# Editing a nanobody against YafP, one change at a time

The target is the acetyltransferase YafP from Erwinia.

Target sequence: MEMIIRRYLPADFPQVIAVFRRAIRSISARDYSQQQTDAWSQADPDELRRRLDSSDVWVASHDNIIAGFTNLEAGGYLDLLFTDPEYQRNGVATLLLDKLERAAIEKGLTHIMTEASITAKPFFMQRGYQLVEQQSVVVRGQEFINFRMRKPLLSLG

Starting nanobody, numbered sequentially along the chain: QVQLQESGGGLVQPGGSLRLSCSASGSSLSEYDVGWYRQALGKQRELVANIGDKGIIYYIDSVKGRFTISRDNAKNMVYLQMNSLKPEDTAVYFCNARKSGPFFFEDSEDYWGQGTQVTVSS

Predicted complex (target, then binder):
């Protein structure tokens, strides 16, 4: 059955927030403590909806099940990229990122910026994102190390 | 360790067809997500089609209905059938094999072929 990458619709939100929470809870204990993943996964639904509503959002859909989502904020900031654990090993994150990068090129952006988790850093490195800096952020009382990363785009050729 | 070899590129007229093949040695492709990417001169490499190790297929919008990706695990091959070719399909086409770990961002292996040229000339 074919995977579809399409624009997010407000009706997708219940599945999107469920994917967000499941993805974070499945993060390797190698990289994060249970307290960190619990804090991260407790996103306020209204806040997450506002972040999605204020950006360009795509979902990966298979048999009407949302397998993942990503968003691109104005100015070229990749805010969210999450995949459902049940769709691991189907390349969903790669498909979403390629769609987002294509959209960024079509908008005339010259680069994409993101803040990658410890877990996501190798994924972005392999796809041409370059480390700008390591930083520490606090989410609901828990400290996280993340990595500001940047990818130049060739859209100006 | 996987070695990938593309074949089947060439020069065709608009509206023509080509079938690209990606053969693998060293390991079975059955455990890999396999994608076809293309790169035109001076442009960023872009995904064209992907077939996951569980058989889930994806195409970018510009090739839907014209291109078909398929996998033959017995022959350790992945194919891209390209029909109704247009000048904008002109590019070097690369086969990519990627093995995702059990975690959604964890990639343990990523292999690329050397590419095969497809030229669609009017």

Nothing here was measured in a lab: the structures are computed, and each effect is called from a structure prediction model's own score for the interface.

## G52P + Y59D

The first mutant changes two CDR2 residues of the template, the best design at each point and here the starting nanobody. G52 makes no steady contact with the target, while Y59 rests against the target's E2. The edits put a rigid proline at 52 and an acid at 59.

The modelled interface deteriorates, and the template stays as it was. The prediction gives no reliable placement for either new residue. One possible reason is that D59 brings a negative charge towards E2, which is also negative, but the pair was tried together and the blame can't be divided.

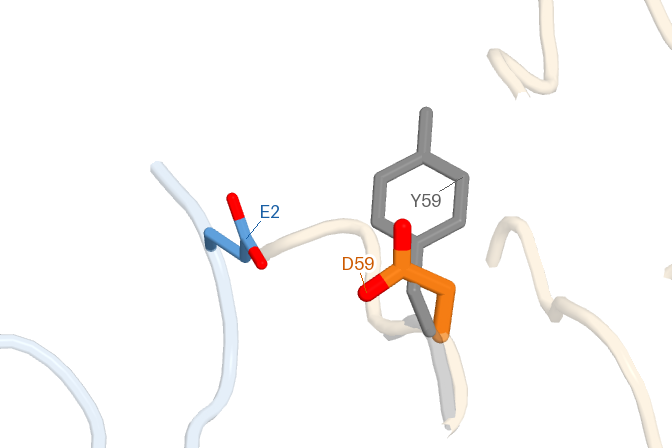
Y59D with the old side chain in gray, the new one in orange and the target's E2 in blue, the mutant laid onto the earlier design's pose. Only one of the repeated predictions is pictured each time, with dashes for its possible hydrogen bonds; only those that persist from model to model count as bonds in the text.

## D53R + K54L

Two CDR2 neighbours change next. D53 forms a salt bridge with the target's R89, and K54 lies against N90 in the same target loop. The mutant swaps the acid for a base and the lysine for a greasy leucine.

Again the modelled interface deteriorates, so neither edit is kept. The new side chains have no dependable position in the model. R53 would place positive charge near R89 where there had been an attraction, a likely part of the problem, though L54 may contribute too.

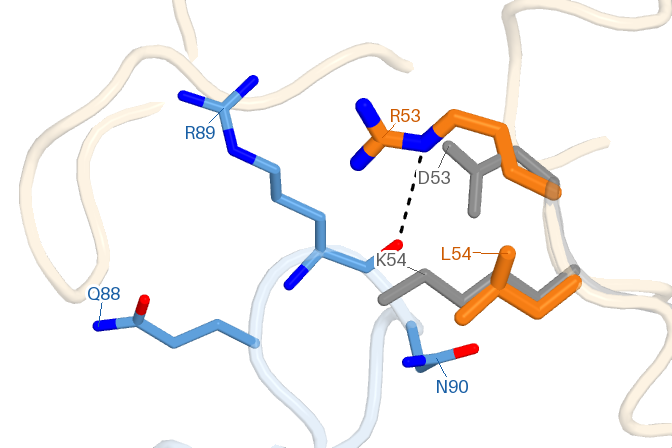
D53R and K54L beside the target's Q88, R89 and N90.

## D107E

D107 sits in CDR3 and has no steady contact with the target. Glutamate keeps its negative charge but is one carbon longer.

With this edit the modelled interface improves, and E107 becomes part of the template. It now forms a salt bridge with R127, on a target helix. The extra length probably lets the same charge reach a partner that aspartate did not.

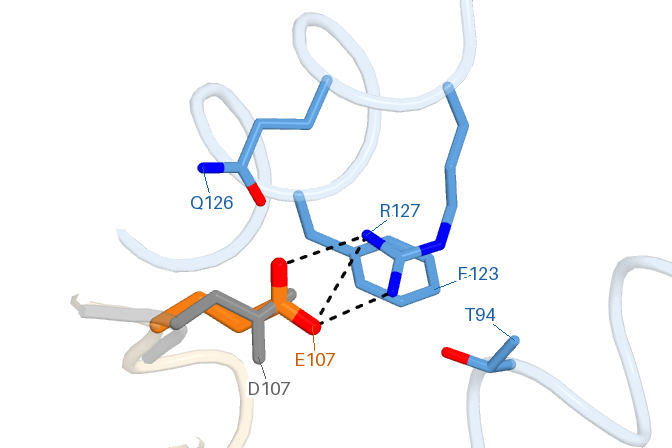
D107E near the target's T94, F123, Q126 and R127.

## S108T

Next door in CDR3, S108 doesn't touch the target steadily either. Threonine keeps the hydroxyl and adds a methyl group.

The modelled interface gets better once more, and T108 is carried forward. Yet T108 itself still has no steady contact. The one gain is elsewhere, where the backbone of the binder's L47 now hydrogen-bonds to the target's D98. How a change at 108 would bring that about is not clear from the contacts.

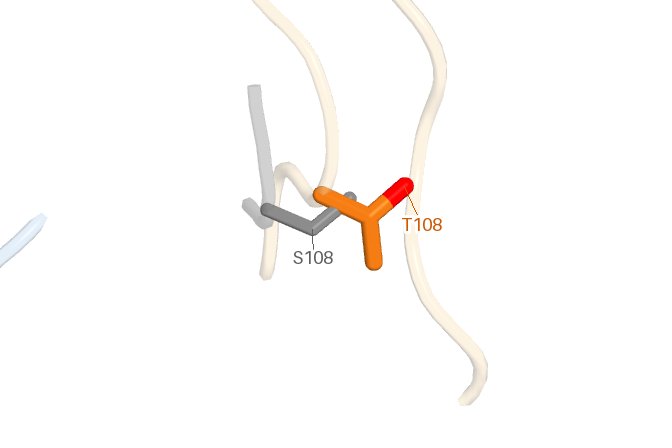
S108T, with no target residue close enough to be drawn.

## Y58S

Y58, in CDR2, lies over a greasy patch of the target made by M3, I5 and L95. Serine is much smaller and has no ring.

This time the modelled interface deteriorates sharply, and Y58 stays. S58 keeps only L95. Nearby, Q44 loses its hydrogen bond to E101, and L47 moves off D98 onto T94 and L95. Losing the aromatic surface over M3 and I5 is the likeliest cause.

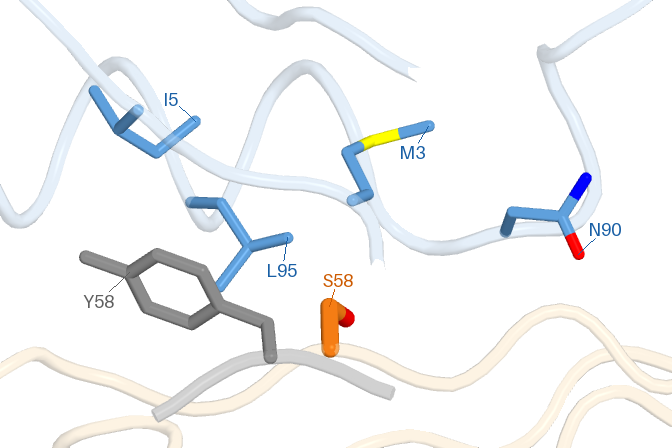
Y58S beside the target's M3, I5, N90 and L95.

## E106Y

In the template, E106 of CDR3 only just reaches the target's R30. Tyrosine trades its charge for a large aromatic ring.

The mutant gains plenty: Y106 lies against A93, T119, A120 and F123, and its side chain hydrogen-bonds to the backbone of L81. Even so, the modelled interface deteriorates, and E106 is retained. The costs fall elsewhere, including the salt bridge between the binder's D61 and the target's K99, and S100's contact with R89. Those losses may outweigh the new packing.

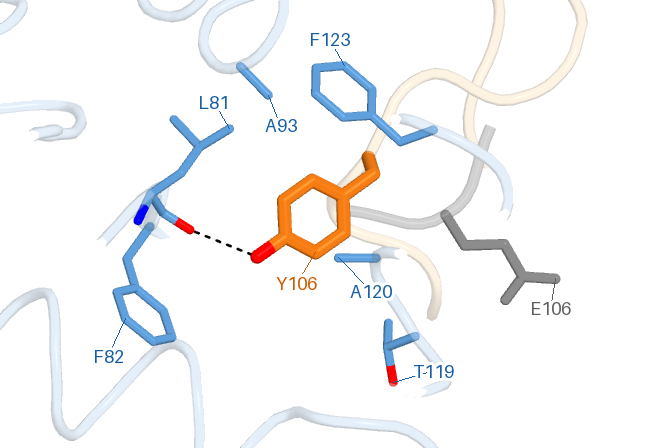
E106Y among the target's L81, F82, A93, T119, A120 and F123, with the old binder laid onto the new pose.

## D33P

D33, in CDR1, rests on the target's N90, and its side chain hydrogen-bonds to the backbone of G91. Proline has no polar side chain to offer.

The modelled interface is worse for it, and D33 remains. P33 does touch R89 and N90, but the hydrogen bond to G91 is gone, as are D61's salt bridge with K99 and S100's contact with R89. The loss of a polar, negatively charged side chain is a reasonable explanation.

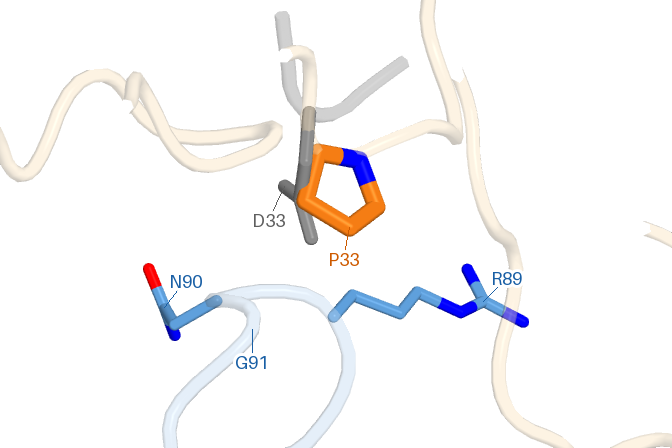
D33P facing the target's R89, N90 and G91.

## S100K

S100 is a small CDR3 residue lying against the target's R89. Lysine is longer and positively charged.

The result is a sharp deterioration of the modelled interface, and S100 is kept. K100 can't be placed with any confidence. It would bring both bulk and a like charge towards R89, and this mutant alone can't say which matters.

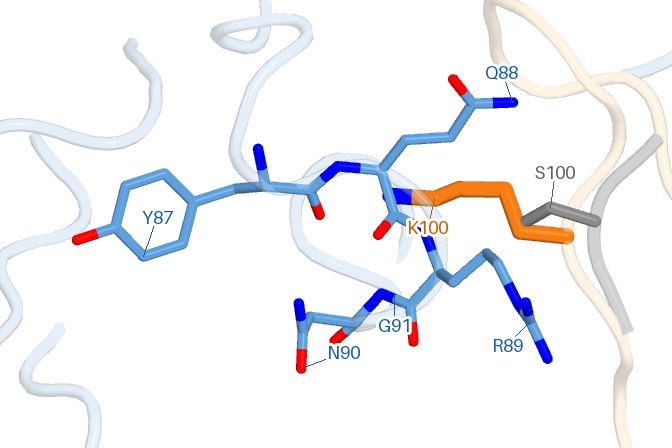
S100K near the target's Y87, Q88, R89, N90 and G91, laid onto the earlier design's pose.

## S100I

The same serine against R89 now becomes isoleucine, which is bulky like lysine but uncharged.

The modelled interface again falls away badly, leaving S100 in the template. I100 has no trustworthy position either. Since charge can't be the fault here, the shared feature of the two mutants, a side chain much larger than serine, is the simpler suspect.

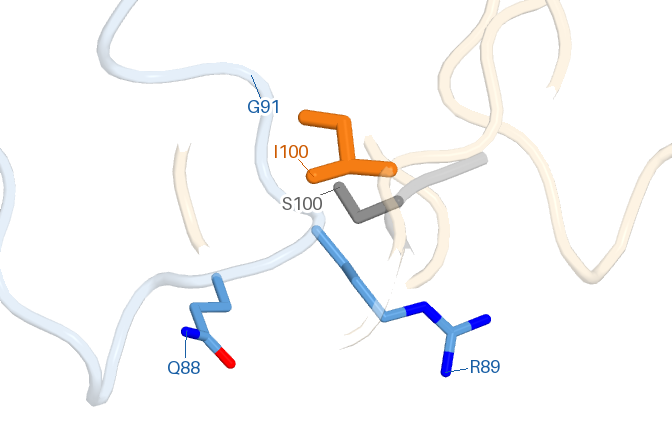
S100I beside the target's Q88, R89 and G91.

## R98W

R98, in CDR3, sits close to the target's R127, and both are positively charged. Tryptophan removes that charge and adds a wide aromatic side chain.

Despite the apparent relief, the modelled interface deteriorates sharply, and R98 stays. No dependable pose emerges for W98. The listed contacts don't explain why; the size of tryptophan is one possibility.

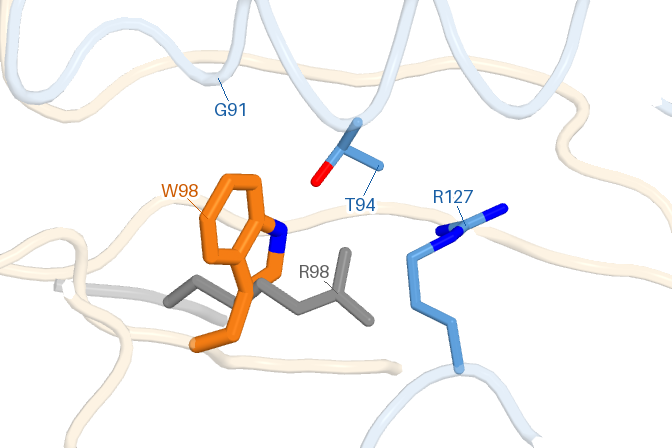
R98W near the target's G91, T94 and R127.

## E31D + D33S

Both edits are in CDR1. E31 has no steady contact, while D33 rests on N90 and hydrogen-bonds to the backbone of G91. The mutant shortens the first acid and replaces the second with a small, neutral serine.

The modelled interface becomes much worse, and both original residues stay. D31 does gain a salt bridge with R89, but S33 only grazes R89, N90 and G91. The weakened contact at 33 may cost more than the new salt bridge brings, though the edits were not tested apart.

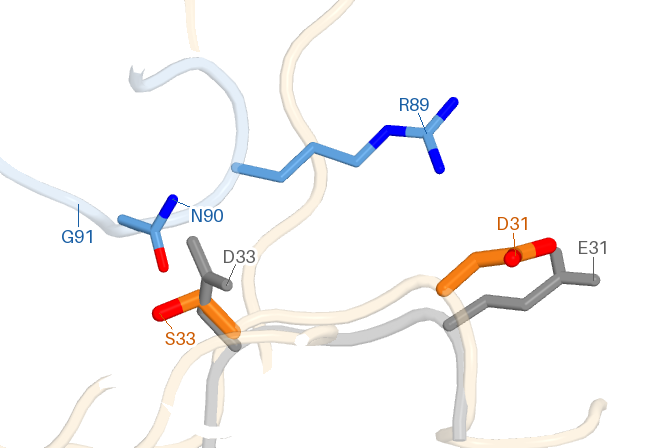
E31D and D33S facing the target's R89, N90 and G91.

## F103Y

F103, in CDR3, lies against the target's S28. Tyrosine keeps the aromatic ring and adds a hydroxyl.

The modelled interface improves, and Y103 enters the template. It touches both I27 and S28. A ring with a polar end may suit this spot, where a greasy residue and a polar one sit side by side.

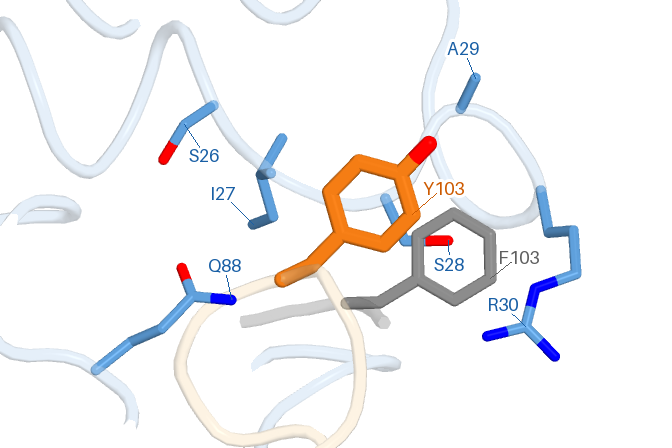
F103Y among the target's S26, I27, S28, A29, R30 and Q88.

## I56V

I56, in CDR2, packs against the target's M3, H62, Y87 and N90. Valine is the same kind of side chain, one carbon shorter.

Small as the edit is, the modelled interface deteriorates sharply, and I56 is kept. V56 still meets M3, H62 and N90 but no longer Y87. L47's backbone hydrogen bond to D98 disappears too. The missing carbon probably leaves this contact underfilled.

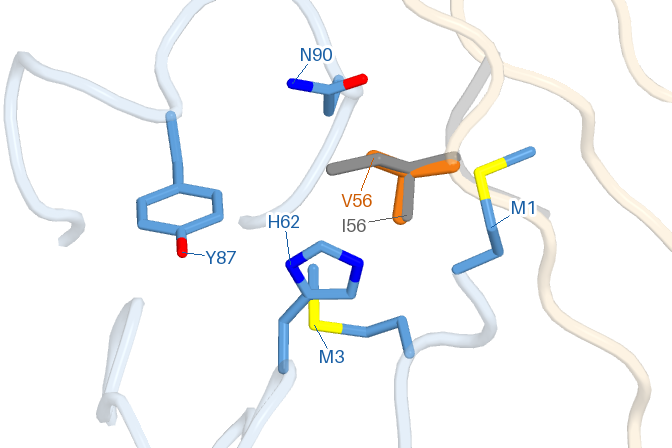
I56V beside the target's M1, M3, H62, Y87 and N90.

## I57T + F105L

One edit is in CDR2, the other in CDR3. I57 touches E2 and shares a backbone-to-backbone hydrogen bond with M3. F105 packs on L81, A93, T119, A120 and F123. The edits bring in a smaller, more polar threonine and a non-aromatic leucine.

The modelled interface improves, and both edits are carried forward together. T57 keeps the backbone bond to M3 but leaves E2; L105 keeps only A120 and F123. In exchange, E31 forms a salt bridge with R89, and N50's side chain hydrogen-bonds to the backbone of N90. That added polar pairing may be what helps, but which edit brings it can't be told.

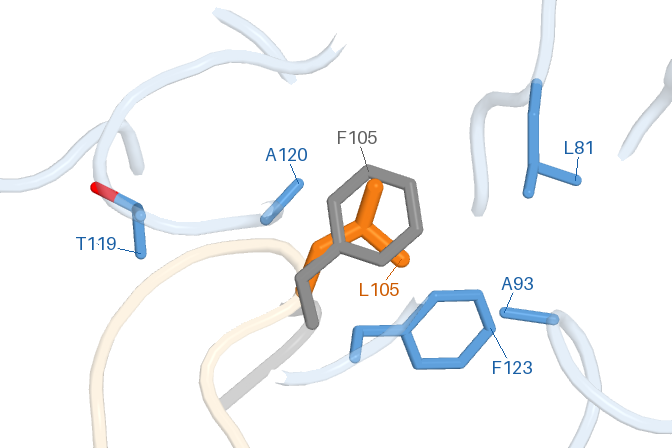
F105L near the target's L81, A93, T119, A120 and F123.

## D33G + Y58R

D33 now rests on R89 and N90, and Y58 still covers M3, I5 and L95. The mutant strips the side chain from 33 and puts a long, charged one at 58.

The modelled interface deteriorates sharply, so neither edit is kept. Neither new residue settles into a believable position. Arginine's charge is a poor match for the greasy patch under Y58, though losing D33 could also contribute.

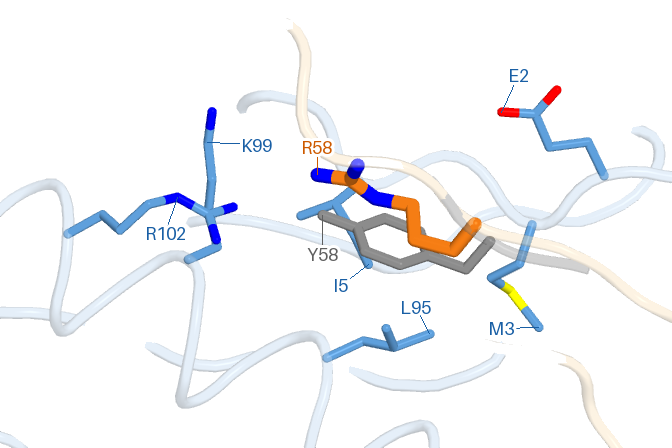
Y58R near the target's E2, M3, I5, L95, K99 and R102.

## D33I

Here D33, again resting on R89 and N90, changes alone. Isoleucine is larger, greasy and uncharged.

I33 touches R89, N90 and G91, more than the aspartate did, and yet the modelled interface deteriorates. D33 stays. Q44 loses its hydrogen bond to the backbone of L154, and Y58 moves off M3. A negative charge beside R89 is probably worth more than extra greasy contact.

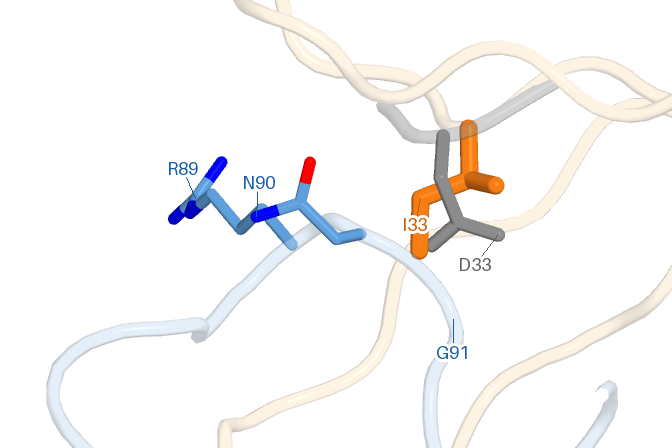
D33I facing the target's R89, N90 and G91.

## E31Y

E31 now holds a salt bridge with the target's R89. Tyrosine is large and aromatic but carries no negative charge.

The modelled interface deteriorates sharply, and E31 is kept. Y31 hardly meets R89. In CDR3, Y103 loses I27, and F104 loses both I27 and its backbone hydrogen bond with S26. The lost charge pairing is the most direct explanation.

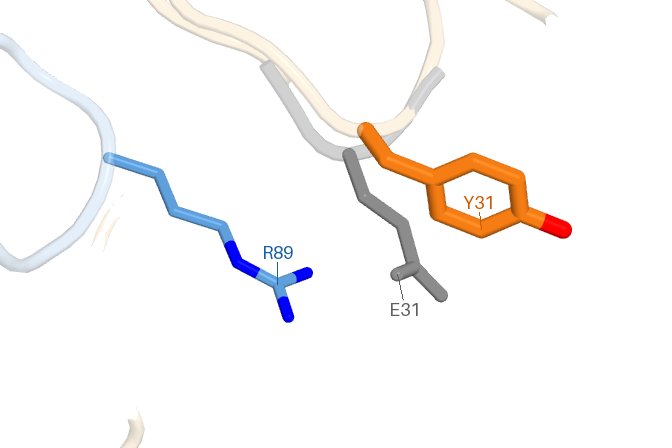
E31Y beside the target's R89.

## The best design

The best design carries five edits, I57T + F103Y + F105L + D107E + S108T, and its modelled interface is far better than the starting one.

Best nanobody sequence: QVQLQESGGGLVQPGGSLRLSCSASGSSLSEYDVGWYRQALGKQRELVANIGDKGITYYIDSVKGRFTISRDNAKNMVYLQMNSLKPEDTAVYFCNARKSGPYFLEETEDYWGQGTQVTVSS

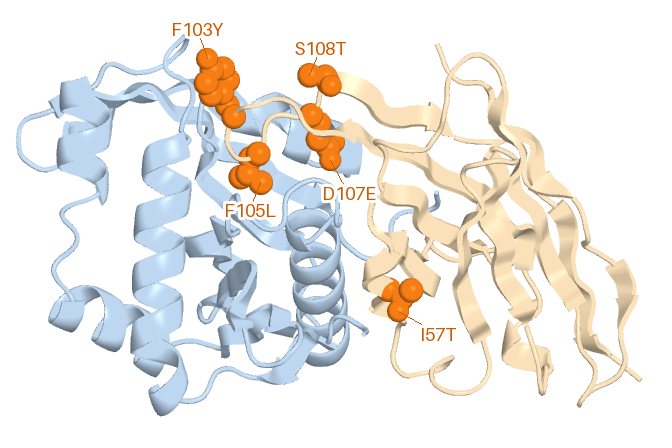
The whole complex, target in pale blue and binder in pale orange, with the side chains that differ from the start as orange spheres.

## What this target wants from a binder

The predictions favor a greasy centre in CDR2. Position 58 wants an aromatic ring over M3, I5 and L95: serine fails alone, and arginine fails alongside a second edit. Position 56 wants the full size of isoleucine, since even valine falls short. Position 57 tolerates threonine, which keeps the backbone bond to M3, at least when paired with F105L.

Around R89, they favor negative charge and little bulk. Keep aspartate at 33, where proline and isoleucine both do worse, and glutamate at 31, where tyrosine does. Position 100 should stay small, as lysine and isoleucine both fail there. Avoid placing positive charge at 53, with the caution that arginine was tried there only alongside K54L.

In CDR3, tyrosine suits 103, against I27 and S28, and glutamate suits 107, where it reaches R127. Glutamate at 106 is preferred to tyrosine, and arginine at 98 to tryptophan, however awkward its charge looks. Leucine is acceptable at 105 alongside I57T, and threonine helps at 108 for reasons the contacts don't show.

The broader lesson is that new contacts are not enough. Tyrosine at 106 and isoleucine at 33 both touch more of the target, and both are predicted to be worse, with contacts lost elsewhere in the interface.